The target is a bacterial EthD domain-containing protein. Its site combines a helical face, where charged and polar side chains flank a hydrophobic patch, with adjoining nonpolar strand residues.

Target sequence: MYRLIVCYGHPDSRTAFDQYYHSTHRPLADKIPGVRQWHAGKCTTPDGSKPPYYLVAELVFDSKHAMEAGLASPEGQAAAADIDNFATGGVTMLITDDWTTADSRESR

Starting antibody Fv: VH: EVTLKESGPALVKPTQTLTLTCTFSGFGTLLMFGLYGWIRQPPGKALEWLANIYWNDDKYYNPSLKNRLTISKDTSKNQVVLTMTNMDPVDTATYYCARHDIIWQFVWGQGTMVTVSS VL: DIQMTQSPSSLSASVGDRVTITCLASEDIDNDLAWYQQKPGKAPKLLIYAADVLQSGVPSRFSGSGSGTDYTLTISSLQPEDFATYYCQQYDSSRYTFGGGTKVEIK

Predicted complex (target, then binder):
């Protein structure tokens, strides 16, 4: 499994971010071809300090090729371009390739 | 929509230093997630890659030219700059800037012709 | 560094012909391969990325295939606007390399 990890910085307005994300951005991202799962959650830290990010999203794809095709599609480009409409705290992206273990294929 | 434009001198004398600037536009928050690079093409010859600069400021150079090239980025101006020292007539070429990311893929500027002669 | 060997260096063909151009990488490039079309006085135009994914707006007569070290660009039915020079480029390494180019000329 390949995963796109989208880390959003702290926005100017949490209320505006949350409303736009749920009402507009999420529906656009739902159209991206090849996404198997989409997860998102607000961040906290073990000691209660301010986390480096406000919200972290994760888009799961079957393979590197599926991720490349999905993200570069018109739907992927539209979702990426929409980030400017709500992500006032900026965005950082990471890509992960899931590790496979010898005792379970389900750990992927 | 992502666009790139090269700028710099059209004529440079032998031994001088060439400085080229690539100005990019049409990006928002994702502006800095792109790799930026330079490619040249001598008249009638193949494309030759020169240098890349990543979003995290990692830099890579063509090994045959590495001691003559410097690439840098000015995020406040949306610019990437290439410097090439000790120019020679064989360096006469069209110089392109280009950007790559997994979303918009490869995007090229229109190119700028640089002539090196006395 | 990864060497890209592109063949042929030139070819002559007629409108309607099927054309194939090959690139051989000196090591596995994990499908991180792009194909470009270039016409005189113009910047290269991206046709194919990830070895086989067609760029938006590129006609479906263009296709890419291959894996590992061996890659192919195919034009299924050559059109008048397809007479150009074609380049492959690997981007698996942080140091990019291009093939030498293939000039496709009218017969």
């Amino acid at each position: 499994m390949y995963r796109l990890i989208v880390c959003y910085g702290h926005p100017d307005s949490r209320t505006a971010f949350d409303q736009y994300y749920h009402s507009t951005h999420r529906p656009l991202a739902d159209k991206i071809p090849g996404v198997r799962q989409w997860h998102a959650g607000k961040c906290t830290t073990p000691d209660g300090s301010k986390p480096p990010y406000y919200l972290v999203a994760e888009l799961v794809f079957d393979s590197k090729h599926a991720m490349e095709a999905g993200l570069a599609s018109p739907e992927g480009q539209a979702a990426a371009a929409d980030i400017d409409n709500f992500a006032t705290g900026g965005v950082t992206m990471l890509i992960t390739d899931d590790w496979t273990t010898a005792d379970s294929r389900e750990s992927r | 929509e992502v666009t790139l434009k090269e700028s710099g001198p059209a004529l440079v004398k032998p031994t001088q230093t060439l400085t080229l600037t690539c100005t990019f536009s049409g990006f928002g928050t994702l502006l800095m997630f792109g790799l930026y690079g330079w490619i040249r093409q001598p008249p009638g010859k193949a494309l030759e890659w020169l240098a890349n600069i990543y979003w995290n400021d990692d830099k890579y150079y063509n090994p045959s030219l590495k001691n003559r090239l410097t690439i840098s980025k000015d995020t406040s101006k949306n610019q990437v700059v290439l410097t090439m020292t000790n120019m020679d007539p064989v360096d006469t070429a069209t110089y392109y800037c280009a950007r790559h990311d997994i979303i918009w893929q490869f995007v090229w500027g229109q190119g700028t012709m640089v002539t090196v002669s006395s | 560094d990864i060497q890209m060997t592109q063949s042929p260096s030139s070819l002559s063909a007629s409108v309607g012909d099927r054309v194939t151009i090959t690139c051989l990488a000196s090591e596995d490039i994990d499908n991180d391969l792009a194909w470009y079309q270039q016409k005189p006085g113009k910047a290269p135009k991206l046709l194919i990325y990830a070895a086989d994914v067609l760029q938006s707006g590129v006609p479906s007569r263009f296709s890419g295939s291959g894996s590992g070290t061996d890659y192919t660009l195919t034009i299924s039915s050559l059109q008048p606007e397809d007479f150009a020079t074609y380049y492959c480029q690997q981007y698996d390494s942080s140091r990019y390399t291009f093939g030498g180019g293939t000039k496709v000329e009218i017969k």

Numbering is sequential along each chain, and binder residues are marked VH or VL. The helical part of the site lies between target Lys64 and Asp84, and the strands contribute Leu4, Val91, Met93 and Ile95. All structures and outcomes here are computed, and none has been tested experimentally. Each variant is built on and compared with the best design so far, called the reference.

## Variant 1: VH Ile103→Phe

VH Ile103, in CDR-H3, touches target Gln77 and Ala80 and makes a backbone hydrogen bond to Gln77. Against the target, the Phe variant is predicted to perform better than the starting design, and it becomes the reference. The new residue keeps the hydrogen bond and lies against target Leu71, Ala80 and Met93, suggesting that its ring bridges the hydrophobic surfaces of helix and strand.

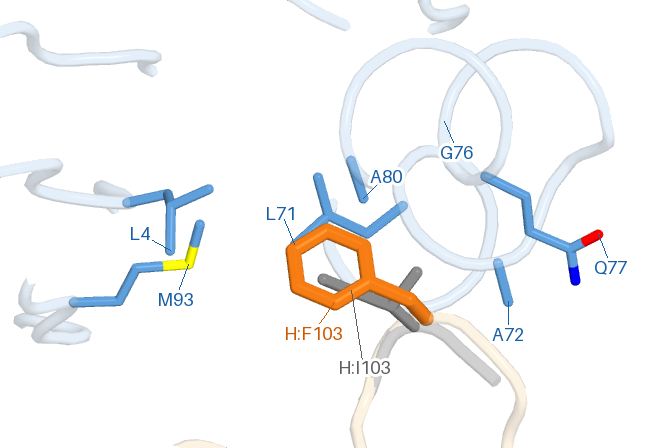
VH Ile103→Phe is shown with the old side chain in gray, the new one in orange, and target residues including Leu71, Ala80 and Met93 in blue. In every panel, a dashed line is a polar contact in that particular model; the text goes by what most predictions agree on, which may be fewer bonds.

## Variant 2: VH Trp104→His

VH Trp104 rests against target Gln77. With His engineered in, the target is expected to find the binder a far looser partner. His still touches Gln77, so the contacts do not explain the loss, though the larger indole may better support the loop.

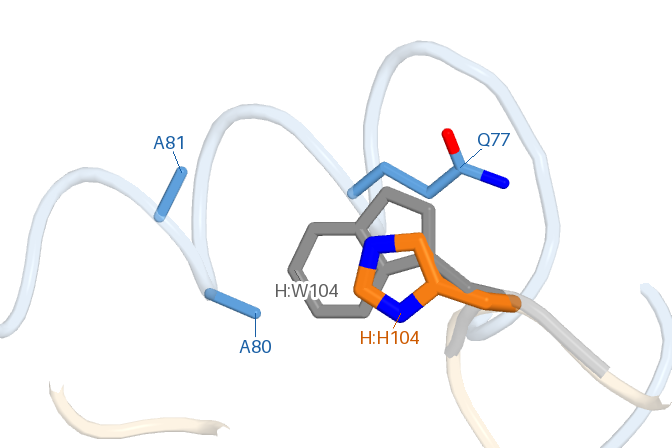
VH Trp104→His is shown with target Gln77, Ala80 and Ala81.

## Variant 3: VH Phe103→Leu

VH Phe103 contacts target Leu71, Ala80 and Met93. For predicted binding, the swap to Leu is very harmful. The binder cannot be placed reliably on the target, which suggests that hydrophobicity alone does not replace the reach and flat face of the ring.

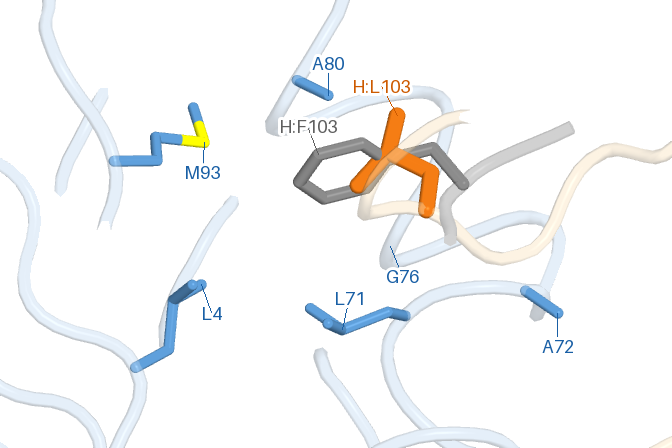
VH Phe103→Leu is shown with target residues including Leu71, Ala80 and Met93.

## Variant 4: VH Phe33→Met/VL Tyr96→Trp

VH Phe33, in CDR-H1, lies along target Val91, Thr92 and Met93, while VL Tyr96, in CDR-L3, has no persistent target contact. Carrying both swaps, the binder is predicted to bind better than the reference, and both are carried forward. VH Met33 touches the same residues and VL Trp96 also lacks a stable contact, so the contacts neither explain the gain nor assign it to one swap.

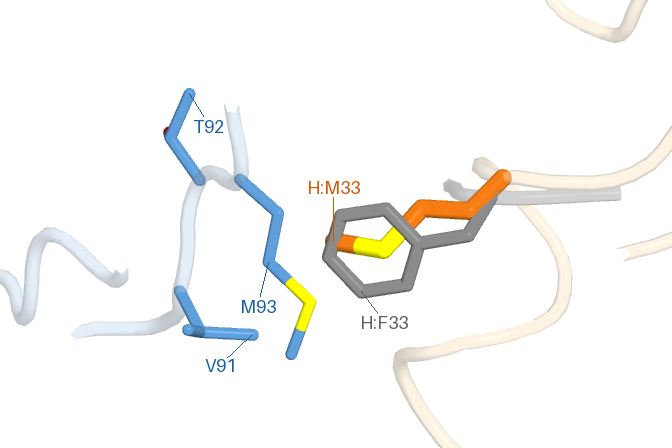
VH Phe33→Met is shown with target Val91, Thr92 and Met93.

## Variant 5: VH Leu30→Ser/VH Trp104→Asn

In the reference, VH Leu30 of CDR-H1 touches target Ala80, and VH Trp104 touches target Gln77. The variant is modelled to perform far worse than the reference. VH Ser30 hydrogen-bonds to target Asp84, VH Asn104 only grazes Gln77, and VH Met33 loses target Val91 and Thr92. The new polar bonds probably fail to repay the lost nonpolar surface, although the effects of the swaps cannot be separated.

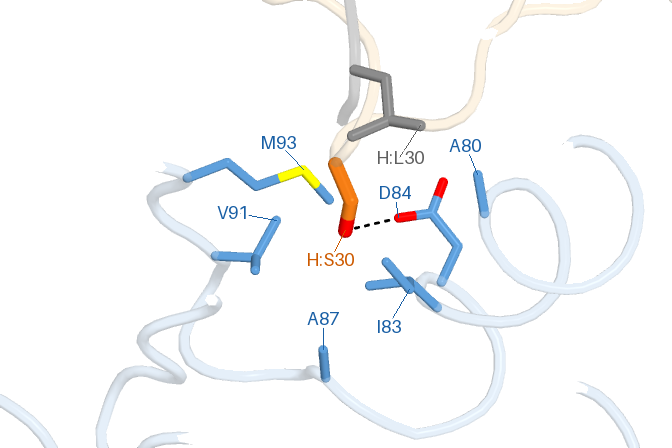
VH Leu30→Ser is shown with target residues including Ala80, Ile83 and Asp84.

## Variant 6: VH Phe103→Leu

This swap recurs in the reference containing VH Met33 and VL Trp96, where VH Phe103 still meets target Leu71, Ala80 and Met93. The target is expected to find this variant a far looser partner. Leu keeps Leu71, Ala80 and the backbone bond to target Gln77, but misses Met93. VH Ile102 gains target Met67, while VH Met33 loses target Val91 and Thr92. Leu appears too short to reach the strand.

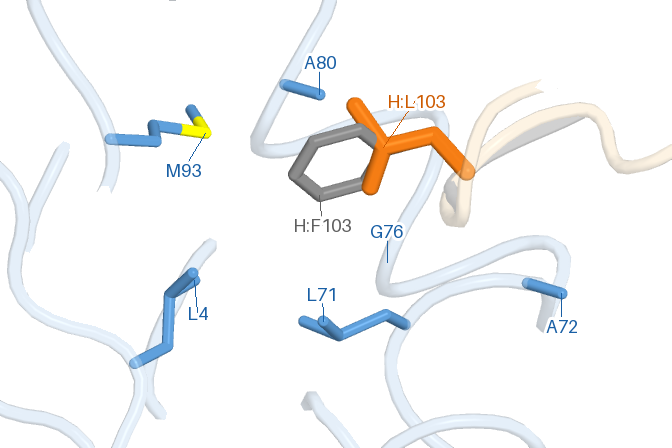
VH Phe103→Leu is shown among target residues including Leu4, Leu71, Ala80 and Met93.

## Variant 7: VH Tyr36→Phe

VH Tyr36, in CDR-H1, makes no lasting contact with the target. For predicted binding, removing its hydroxyl is inconsequential, and the reference stays. Phe also stays off the target, so the hydroxyl seems dispensable.

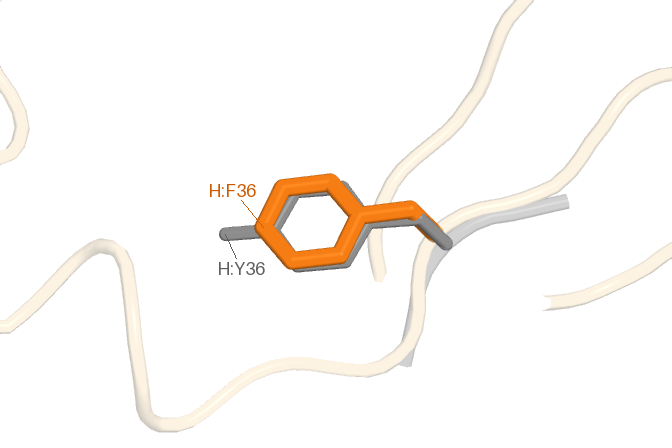
VH Tyr36→Phe is shown with no target residue near enough to draw.

## Variant 8: VH Leu30→Asn/VL Asp52→Gly

VH Leu30 touches target Ala80, and VL Asp52, in CDR-L2, hydrogen-bonds to target His65. Carrying these swaps, the binder is computed to bind far worse than the reference. No dependable bound arrangement emerges. The cause could be a polar amide at a nonpolar contact, removal of the hydrogen-bonding carboxylate, or both.

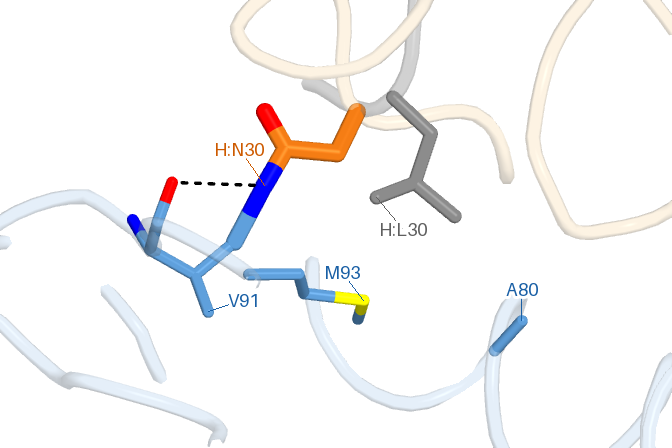
VH Leu30→Asn is shown with target Ala80, Val91 and Met93.

## Variant 9: VL Tyr49→Thr/VL Ser56→Arg

The framework residue VL Tyr49 sits against target Ala72, and VL Ser56, in CDR-L2, brushes target Pro74. The variant is predicted to perform on par with the reference and is not adopted. VL Thr49 loses the Ala72 contact, but VL Arg56 settles against Pro74 and VL Ala50 meets target Glu68. These changes may offset one another, or each may matter little.

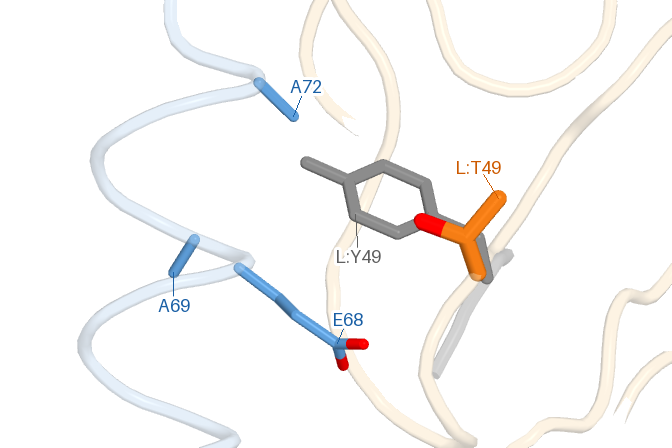
VL Tyr49→Thr is shown with target Glu68, Ala69 and Ala72.

## Variant 10: VH Gly28→Asn/VL Asp32→Tyr

VH Gly28, in CDR-H1, lightly touches target Asp84. VL Asp32, in CDR-L1, forms a salt bridge with target Lys64 but lies near the like charge of target Glu68. With both swaps, the target is expected to find the binder a much looser partner. VH Asn28 gains a backbone hydrogen bond to Asp84, VL Tyr32 leans on Lys64, and VH Gln105 loses target Ala72. The missing salt bridge is a plausible cause, though losing the backbone freedom of glycine could also contribute.

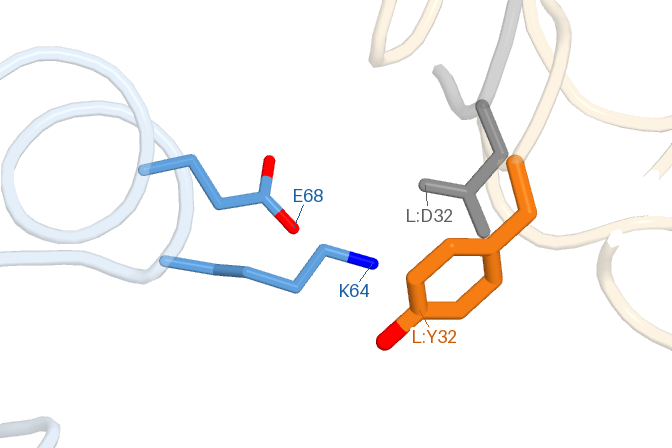
VL Asp32→Tyr is shown with target Lys64 and Glu68.

## Variant 11: VH Phe27→Trp/VL Tyr49→Met

VH Phe27, in CDR-H1, grazes target Asp84, and VL Tyr49 contacts target Ala72. For modelled binding, the pair is very harmful. VH Trp27 remains marginal, VL Met49 leaves Ala72, and VL Ala50 gains target Glu68. VH Thr29 loses its packing against Asp84, and VH Met33 loses target Thr92. Variant 9 tolerates similar VL changes, so the bulkier Trp may be disturbing CDR-H1, but neither swap is tested alone.

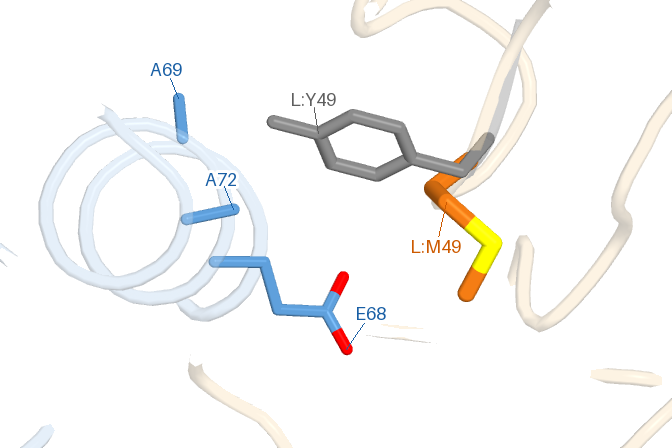
VL Tyr49→Met is shown with target Glu68, Ala69 and Ala72.

## Variant 12: VH Thr29→Leu/VL Trp96→Tyr

VH Thr29 sits against target Asp84 and hydrogen-bonds to it through backbone and side chain, while VL Trp96 has no stable target contact. Carrying both swaps, the binder is predicted to bind far worse than the reference. Its placement on the target is uncertain. Leu has no hydroxyl to offer the carboxylate, a likely cost, but the VL swap also undoes part of variant 4 and may share responsibility.

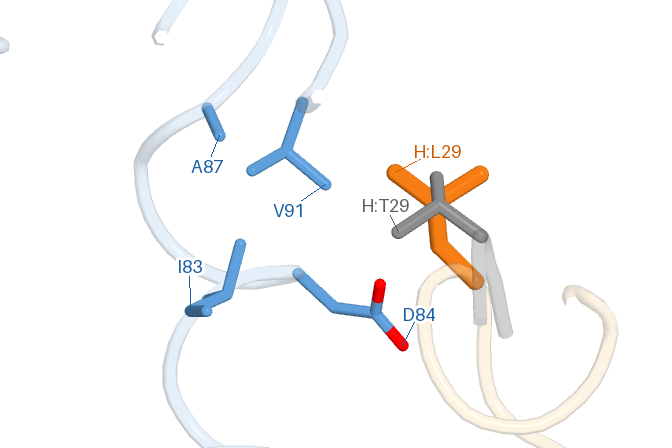
VH Thr29→Leu is shown with target Ile83, Asp84, Ala87 and Val91.

## Variant 13: VH Phe103→Gln

VH Phe103 covers target Leu71, Ala80 and Met93. Against the target, the Gln variant is computed to perform far worse than the reference. It yields no trustworthy complex, probably because a flexible polar amide suits this hydrophobic patch poorly and, like Leu, lacks the broad surface of a ring.

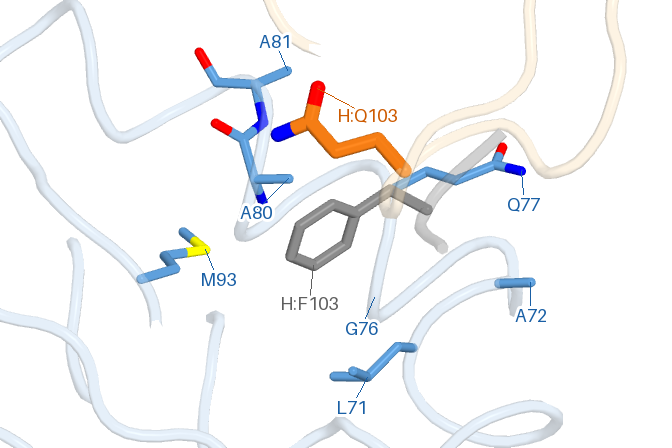
VH Phe103→Gln is laid onto the earlier design's pose, with target residues including Leu71, Gln77, Ala80 and Met93.

## Variant 14: VH Gln105→Gly

VH Gln105, in CDR-H3, rests on target Ala72. With Gly in its place, the target is expected to find the binder a looser partner. Gly makes no lasting contact, so the loss likely reflects the missing side chain and perhaps a more mobile loop.

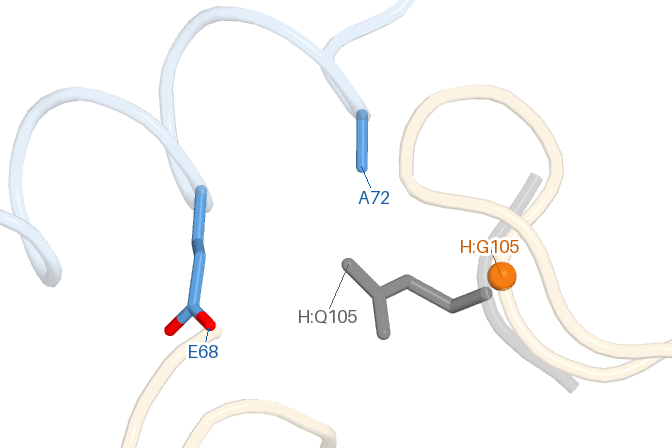
VH Gln105→Gly is shown with target Glu68 and Ala72.

## Variant 15: VH Met33→Ile/VL Val53→Leu

VH Met33 lies along target Val91, Thr92 and Met93, and VL Val53, in CDR-L2, touches target His65 and Ala69. For predicted binding, the pair is beneficial, and this variant becomes the reference. VL Leu53 adds target Glu68 to those helical contacts, and VH Leu30 regains target Ile83, while VH Ile33 only skims Met93. Fuller helical coverage may outweigh the reduced strand contact, though neither swap can be credited alone.

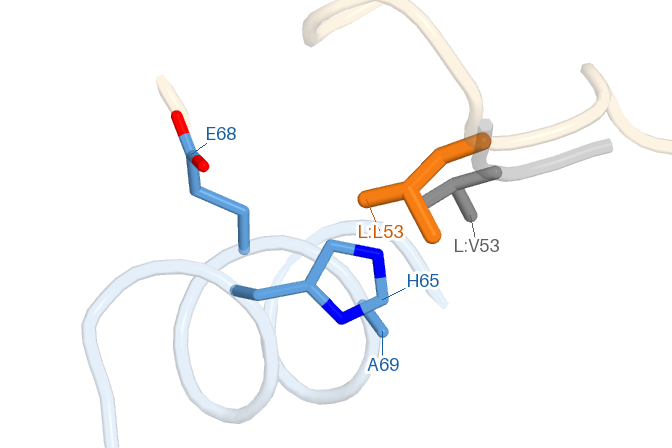
VL Val53→Leu is shown with target His65, Glu68 and Ala69.

## Variant 16: VL Asp30→Asn

VL Asp30, in CDR-L1, forms a salt bridge with target Lys64. Carrying Asn, the binder is predicted to bind like the reference, which is retained. The neutral amide scarcely reaches Lys64. VL Asp32 pairs with the same lysine and may make this salt bridge redundant.

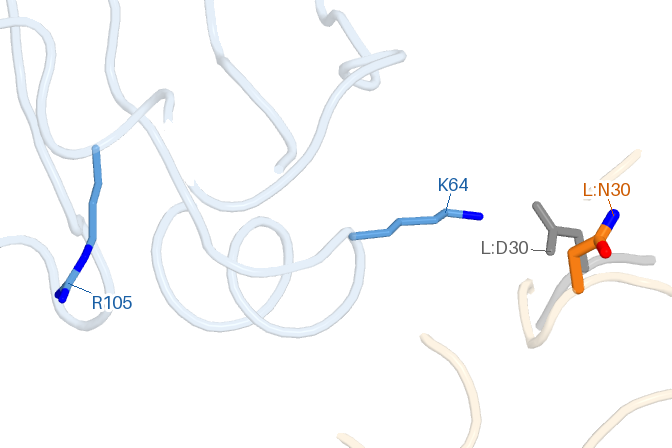
VL Asp30→Asn is shown with target Lys64 and Arg105.

## Best design and target preferences

Variant 15 is the best design overall, with a confidently modelled interface and far better predicted binding than the start. Its net changes are VH Phe33→Ile/VH Ile103→Phe/VL Val53→Leu/VL Tyr96→Trp.

Final sequence: VH: EVTLKESGPALVKPTQTLTLTCTFSGFGTLLMIGLYGWIRQPPGKALEWLANIYWNDDKYYNPSLKNRLTISKDTSKNQVVLTMTNMDPVDTATYYCARHDIFWQFVWGQGTMVTVSS VL: DIQMTQSPSSLSASVGDRVTITCLASEDIDNDLAWYQQKPGKAPKLLIYAADLLQSGVPSRFSGSGSGTDYTLTISSLQPEDFATYYCQQYDSSRWTFGGGTKVEIK

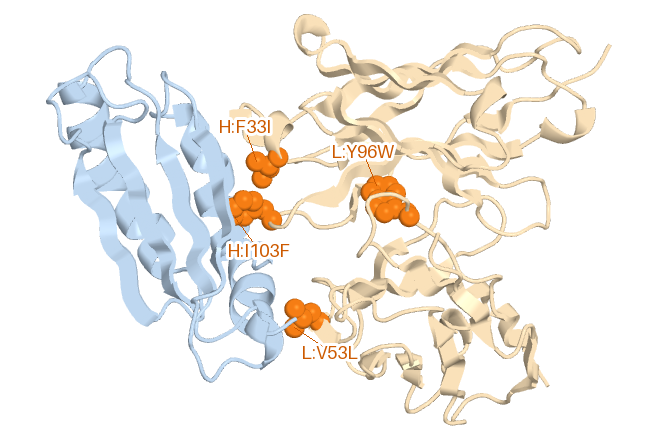
The final complex is shown with the target in pale blue, the binder in pale orange, and side chains that differ from the start as orange spheres.

The predictions most clearly favor large aromatic side chains in CDR-H3: Phe at VH 103, spanning target Leu71, Ala80 and Met93, and Trp at VH 104, against target Gln77. Beside them, VH Gln105 is preferred to Gly at target Ala72, and VH Ile102, which is never varied, covers target Met67 and Leu71.

Evidence elsewhere comes mainly from paired swaps and is less certain. It favors a hydrogen-bonding Thr at VH 29 for target Asp84, a nonpolar Leu at VH 30 for target Ala80 and Ile83, Asp at VL 32 for target Lys64, Asp at VL 52 for target His65, and Leu at VL 53 along the neighboring helical surface. The hydroxyl of VH Tyr36, the charge of VL Asp30 and close strand contact by VH 33 appear dispensable. The predictions argue against aliphatic or polar replacements at VH 103, smaller side chains at VH 104, and Gly at VH 105, and more tentatively against polar residues at VH 30, added bulk at VH 27 to 29, and loss of the charge at VL 32.